# Shaping a nanobody against a bacterial ubiquitin-like domain

A protein surface that mixes exposed backbone, hydrophobic side chains and charges poses a chemical problem: a binder must cover the nonpolar parts without stranding polar groups away from water. The target here, a bacterial ubiquitin-like domain-containing protein, offers such a site where a strand runs beside a helix. All structures and changes in binding described here come from computation, not from experiment.

Target sequence: MPKINVTIIDATGNKEQEAALPDDAPISRIMEVLLPKMKMPLTGPDNEPLSYKFHHKASGRQLKDSQTLSEAGVKEGDVLRLHPEITAG

Starting nanobody: QVQLVESGGGLVQAEGSLRLSCLVSGDIESDATLGWYRQAPGKQREFVARIDAGGGTEYADSVRGRFTISKDNSKKTLYLQMGSLQPEDTAVYYCRLIGFLSYWGQGTQVTVSS

Predicted structure:
């Protein structure tokens, strides 16, 4: 299974996590595995549901959950930022 | 999350032996690979040895035959047995877990005097 090595940064930019992510799976499936392993909160301060998006540093784009990393143009060694968003519910 | 804590470093004379330990805590993937890396002053961190989940090992050419990597799953501990130590082995030694997420320990200093 082909994988891309990336550095994942939390929204504050203060914590970095090395990860090997599949390049042929939808980002939504990657998030299902990644978020629990990184212990990311799934609710905000007022118990609002949260979801996360990848922001791709090299391109400056927020990646779509339906894309694979390959389709999104993510390359070996790239930086992906996790951006929390409040889910409409 | 995973934490890695190295121990067993110290000062040893050339041709001596030393055993490093790395205690692994947290949720560890069943297919994770564990390894040792080292960084000498002024040099880049370099691979030393690794052991995969099935017990397969690999060594850097510079340590093959002198170092032995092993693990004890019941104690969640990775070991590096270092023999025939030379001054060139002087470095900070780091434990690493390689999986979907990868982690480093803080390192333990090994100093080999002539």

Residues are numbered sequentially along each chain, without an antibody numbering scheme.

At the start, the binder's CDR3 loop lies along the target's strand. Binder Phe100 and Ser102 form backbone hydrogen bonds with target Ala20 and Glu18, while Phe100 and Leu101 also pack against the helix. Binder Arg96 forms a salt bridge with target Glu18, and Asp27 in CDR1 forms one with target Lys39. Each variant is made from, and compared with, the template: the best design up to that point.

## Glu29Thr

Glu29Thr leaves predicted affinity about the same, and the template stays. Binder Glu29, in CDR1, only grazes target Lys37, as does threonine. The negative charge seems to contribute little in this pose.

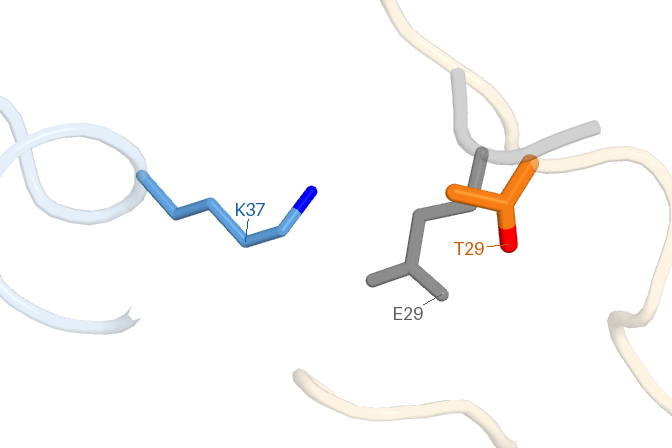
Glu29Thr near target Lys37, with the old side chain in gray, the new one in orange and target residues in blue. In every panel, a dashed line is a polar contact in that particular model; some don't hold up in repeat predictions, and the text doesn't count them.

## Gly99Leu

Gly99Leu is expected to reduce affinity sharply. Binder Gly99, in CDR3, makes only glancing contact with target Ala20, and with leucine no reliable pose emerges. A bulky, branched side chain may crowd the loop as it approaches the strand.

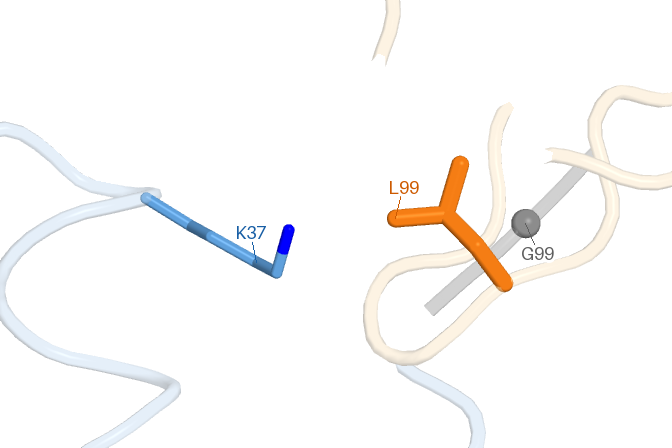
Gly99Leu, shown with target Lys37.

## Phe100Trp

Phe100Trp outperforms the template by a wide margin in silico and replaces it. Phenylalanine packs against target Leu21, Val33, Leu34 and Lys37. Tryptophan gives up Leu34 in this model but reaches Pro22 and Ile30, and the backbone hydrogen bond to target Ala20 passes from binder residue 100 to Gly99. The larger indole ring probably fills the hydrophobic space between strand and helix more completely.

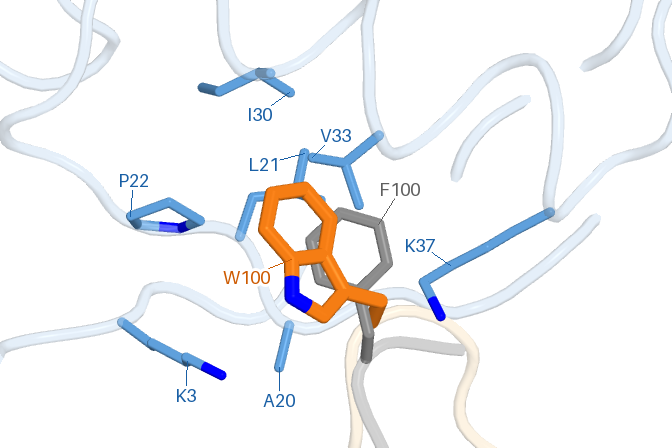
Phe100Trp among target Leu21, Pro22, Ile30, Val33 and Lys37.

## Gly99Ala/Tyr103Asn

With Gly99Ala/Tyr103Asn, predicted affinity rises, and both swaps enter the template. Binder Ala99 keeps the backbone bond to target Ala20, while Asn103, also in CDR3, loses tyrosine's faint contact with target Gln17. Elsewhere, binder Glu29 gains a salt bridge with target Lys37, and Leu101 leaves target Met38. Alanine may stiffen the loop without leucine's bulk, but this variant cannot credit either swap alone.

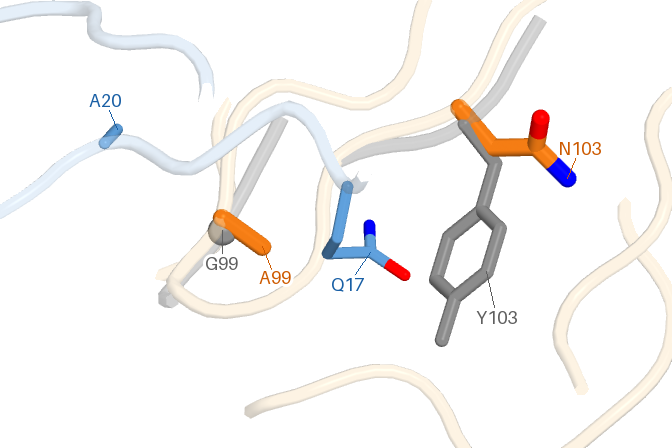
Gly99Ala/Tyr103Asn with target Gln17 and Ala20.

## Glu29Asp

Glu29Asp is expected to enhance affinity and is carried forward. Both binder acids form a salt bridge with target Lys37, so the contacts do not explain the gain. Aspartate is shorter by a methylene group and may give up less freedom when it pairs.

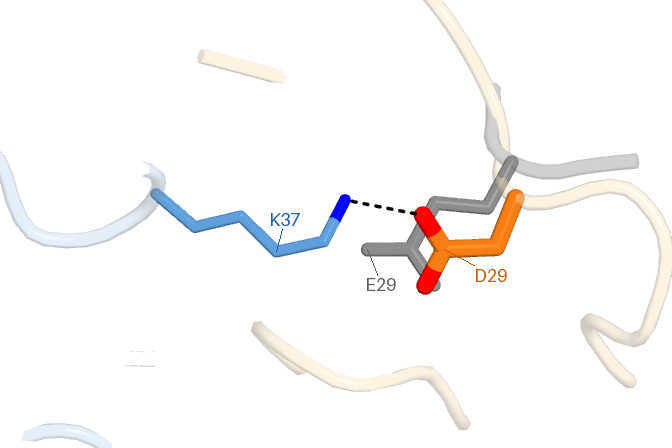
Glu29Asp beside target Lys37.

## Ile98Arg/Ser102Arg

Predicted affinity falls steeply with Ile98Arg/Ser102Arg. In the template's CDR3, Ile98 brushes target Asn5 and Ala20, while Ser102 hydrogen-bonds through its backbone to target Gln17 and Glu18 and packs against the latter. The variant has no dependable pose. Long, charged side chains may be hard to fit along the strand, though either swap could be responsible.

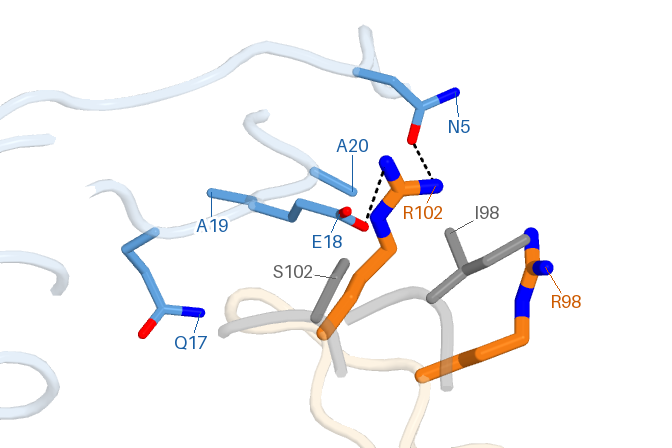
Ile98Arg/Ser102Arg with target Asn5, Gln17, Glu18 and Ala20.

## Arg96Pro

Arg96Pro underperforms heavily in silico. The salt bridge from this CDR3 position to target Glu18 disappears, and proline makes no lasting contact. Binder Trp104, in the framework, trades its hydrogen bond to Glu18 for packing, and binder Asp31 loses a salt bridge to target Lys3. Removing the charge appears to unsettle a wider polar network, and proline may also distort the backbone.

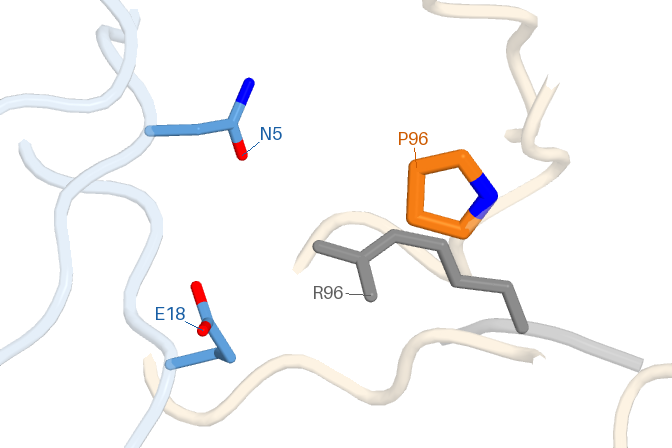
Arg96Pro with target Asn5 and Glu18.

## Trp100Asn

For Trp100Asn, predicted affinity is far lower. The template's Trp100 lies against target Leu21, Pro22, Ile30, Val33, Leu34 and Lys37, whereas asparagine yields no credible pose. A small polar amide presumably cannot replace the ring's broad nonpolar surface.

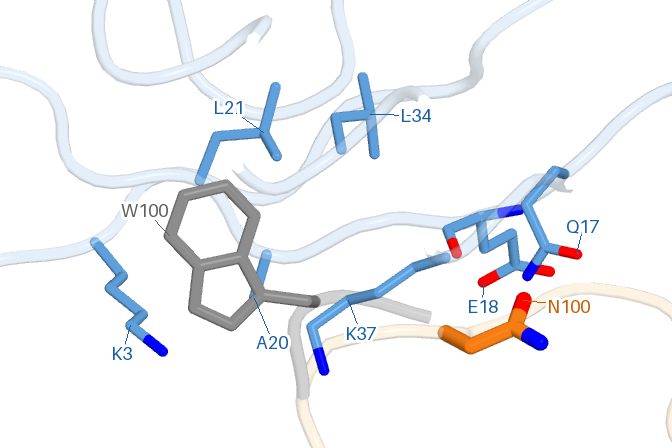
Trp100Asn laid onto the earlier design's pose, with target Leu21, Leu34 and Lys37.

## Leu101Arg

Leu101Arg brings a large fall in predicted affinity. Binder Leu101 packs against target Gln17 and Lys37, and with arginine the complex cannot be modelled with confidence. Lysine's hydrocarbon stem suits a nonpolar neighbor, but its charged tip could repel arginine. The extra length may also be a problem.

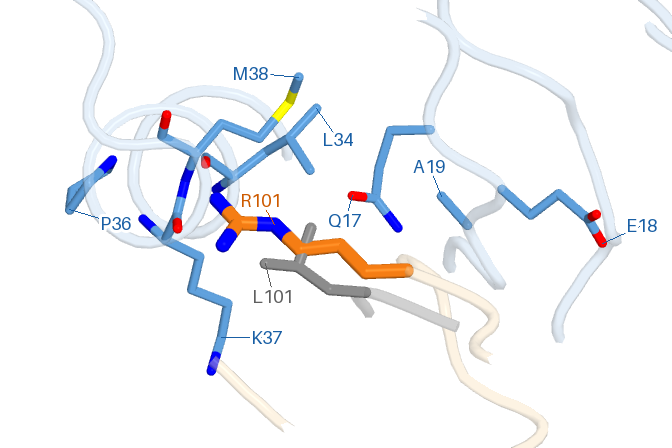
Leu101Arg laid onto the earlier design's pose, with target Gln17, Lys37 and Met38.

## Ser102Phe

Ser102Phe is expected to reduce affinity greatly, and no trustworthy pose is found. Binder Ser102 bonds to target Gln17 and Glu18 through its backbone, which phenylalanine could do in principle. Such bonds need a close approach, however, and the ring may prevent it.

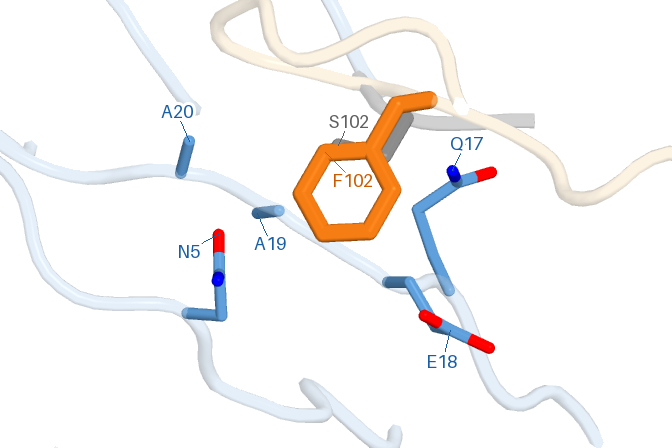
Ser102Phe near target Gln17, Glu18 and Ala19.

## Asp29Gly

Asp29Gly underperforms in silico. The binder loses its salt bridge to target Lys37, and glycine makes no stable contact instead. Dropping the acid mattered little in Glu29Thr, but that template had no bridge here to lose. Glycine may also loosen CDR1.

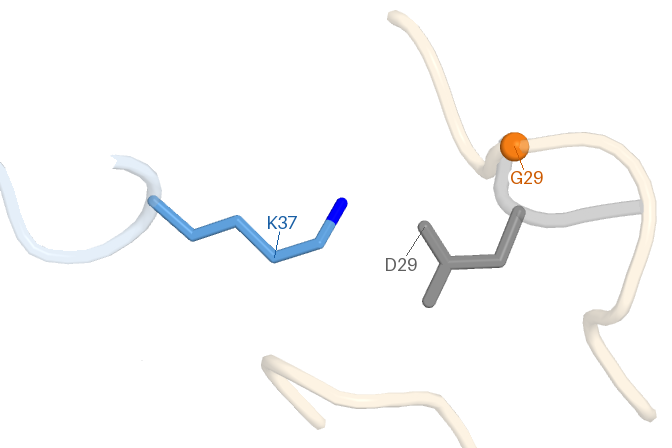
Asp29Gly near target Lys37.

## Ser102Asn

Predicted affinity drops sharply with Ser102Asn. The template's close fit against target Gln17 and Glu18 gives way to an uncertain pose. Asparagine is polar and only modestly larger than serine, which suggests that this binder position needs serine's small size or its hydroxyl, beyond polarity alone.

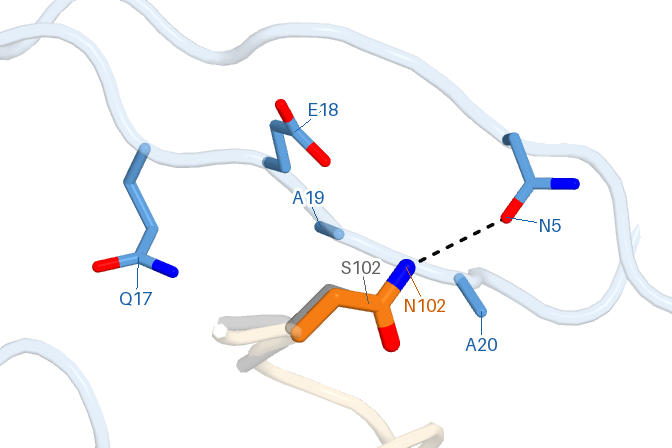
Ser102Asn near target Gln17, Glu18 and Ala19.

## Arg96Gln/Ser102Pro

Arg96Gln/Ser102Pro strongly underperforms in silico and has no reliable pose. Both swaps alter binder residues that hold target Glu18. Glutamine lacks the charge for a salt bridge, and proline lacks the backbone NH used in strand pairing. Their separate costs cannot be told apart.

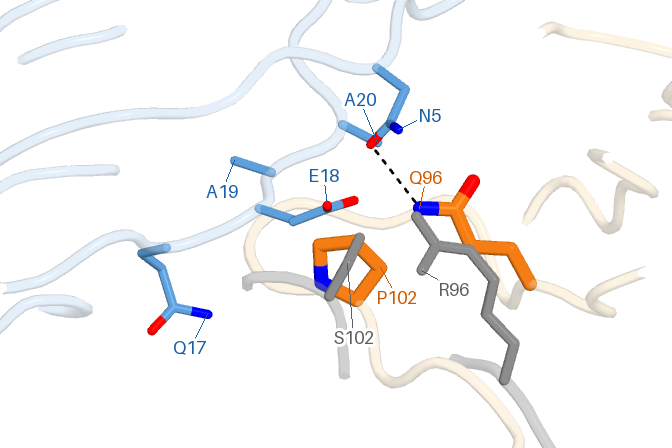
Arg96Gln/Ser102Pro with target Asn5, Gln17 and Glu18.

## Leu101Trp

With Leu101Trp, predicted affinity is much lower. Binder Leu101 fits against target Gln17 and Lys37, but tryptophan leaves the binding mode unresolved. Since a large neutral residue fares poorly, as arginine does, size and shape probably matter here as well as charge.

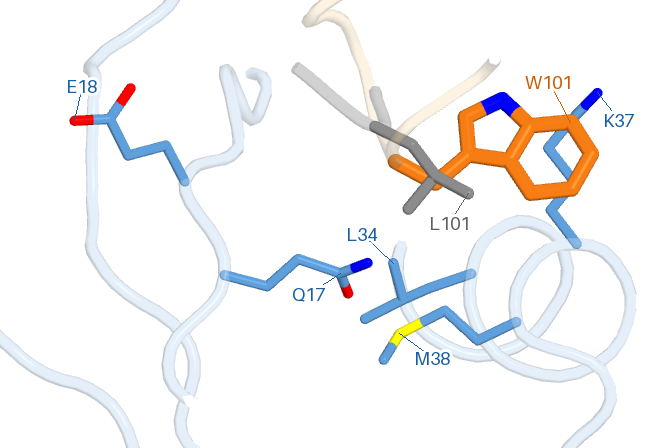
Leu101Trp with target Gln17, Leu34, Lys37 and Met38.

## Arg96Gln/Ser102Tyr

Arg96Gln/Ser102Tyr is expected to reduce affinity substantially, and no convincing pose results. The binder loses the charge that pairs with target Glu18 and gains a ring where serine meets Gln17 and Glu18. Given Ser102Phe, tyrosine alone might be enough, so the glutamine's effect remains unknown.

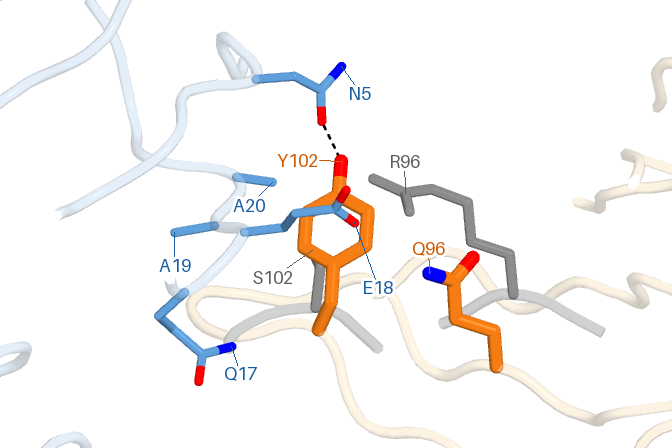
Arg96Gln/Ser102Tyr with target Asn5, Gln17 and Glu18.

## Ala99Gly/Trp100Tyr

Predicted affinity falls a long way with Ala99Gly/Trp100Tyr. Binder Gly99 keeps the backbone bond to target Ala20, Tyr100 touches the same target residues as tryptophan, and binder Asp29 even adds packing against target Lys37. These contacts do not account for the loss. A more flexible loop and a smaller ring are both possible causes.

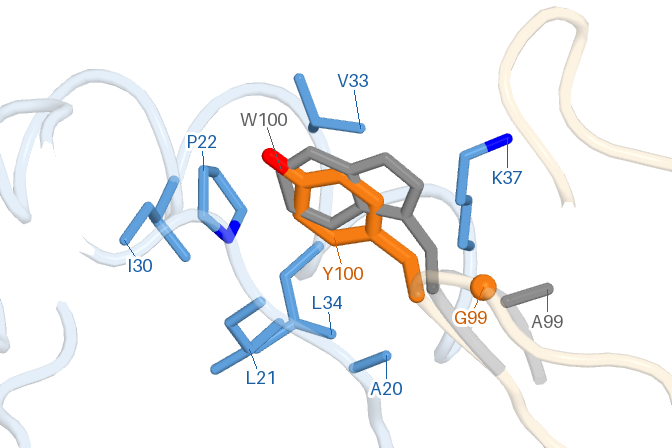
Ala99Gly/Trp100Tyr with target Ala20, Leu21, Ile30, Val33 and Lys37.

## Leu101Tyr/Ser102Ile

Leu101Tyr/Ser102Ile underperforms by a large margin in silico. Binder Leu101 and Ser102 together cover target Gln17, Glu18 and Lys37, and replacing them leaves no well-defined pose. Both new side chains are bulkier, which fits the crowding inferred from single swaps at each position, though neither is isolated here.

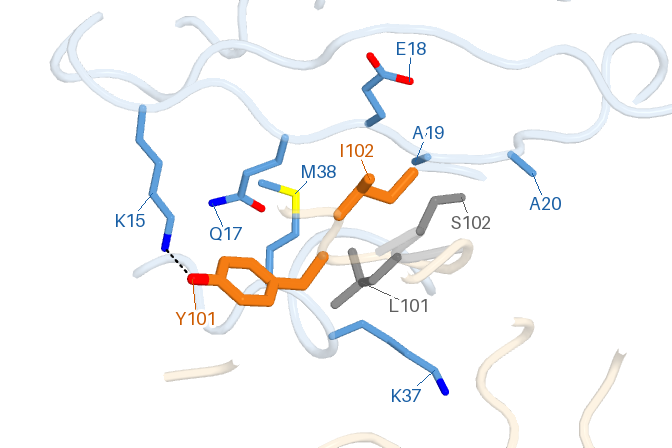
Leu101Tyr/Ser102Ile with target Gln17, Glu18, Lys37 and Met38.

## Trp100Tyr

Trp100Tyr alone gives lower predicted affinity. Binder Tyr100 still reaches target Leu21, Pro22, Ile30, Val33, Leu34 and Lys37, but it may fill the space less fully or bring its hydroxyl into nonpolar surroundings. The loss is milder than with Ala99Gly/Trp100Tyr, suggesting that alanine at 99 helps, at least beside tyrosine.

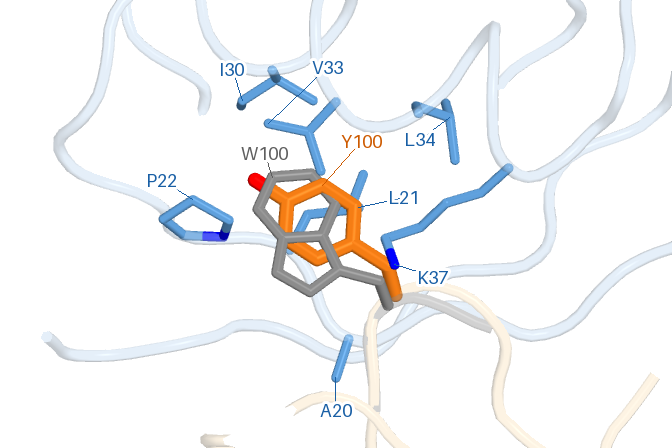
Trp100Tyr among target Leu21, Pro22, Ile30, Val33, Leu34 and Lys37.

## Arg96Ile

Arg96Ile is expected to reduce affinity severely. Isoleucine cannot reproduce the binder's salt bridge to target Glu18, and no dependable pose remains. It imposes none of proline's backbone restrictions, so the simplest reading of both variants is that arginine's charge and reach matter.

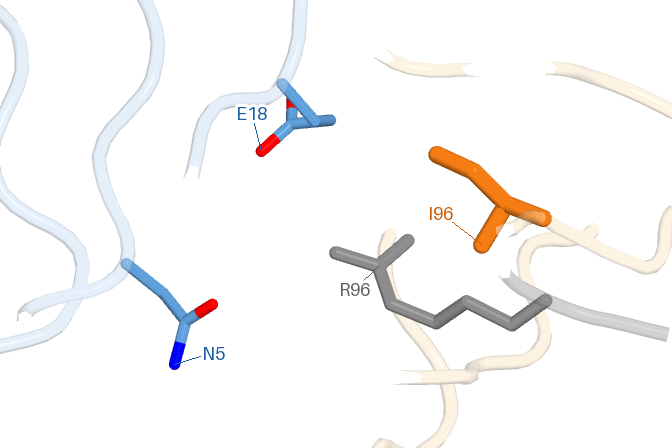
Arg96Ile with target Asn5 and Glu18.

## The final design

The best design overall carries Glu29Asp/Gly99Ala/Phe100Trp/Tyr103Asn. Its predicted affinity is far higher than that of the starting nanobody, and its interface is modelled with confidence.

Final nanobody: QVQLVESGGGLVQAEGSLRLSCLVSGDIDSDATLGWYRQAPGKQREFVARIDAGGGTEYADSVRGRFTISKDNSKKTLYLQMGSLQPEDTAVYYCRLIAWLSNWGQGTQVTVSS

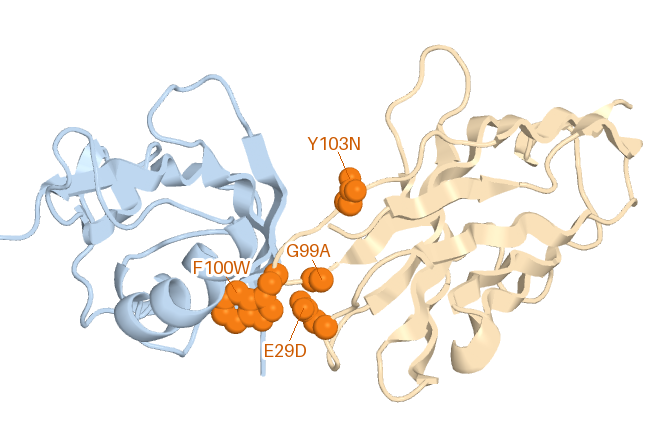
The whole final complex, with the target in pale blue, the binder in pale orange and side chains that differ from the start as orange spheres.

## What this target wants from a binder

The predictions favor a large aromatic at binder position 100, between the target's strand (Leu21, Pro22) and helix (Ile30, Val33, Leu34, Lys37). Tryptophan does best among the residues tried. Around it, they favor compact side chains: alanine at 99 and serine at 102, whose backbones pair with target Ala20 and Glu18, and leucine at 101 against target Gln17 and Lys37.

They also favor complementary charges, with binder Arg96 on target Glu18 and a short acid at 29 on target Lys37. Binder Asp31 and Trp104 add polar contacts to target Lys3 and Glu18, although neither is tested by a swap. Asn103 makes no steady contact, and its own contribution is unknown.

The changes to avoid, according to the predictions, are adding bulk at 99, 101 or 102, shrinking the ring at 100, and removing the charge at 96 or the paired acid at 29.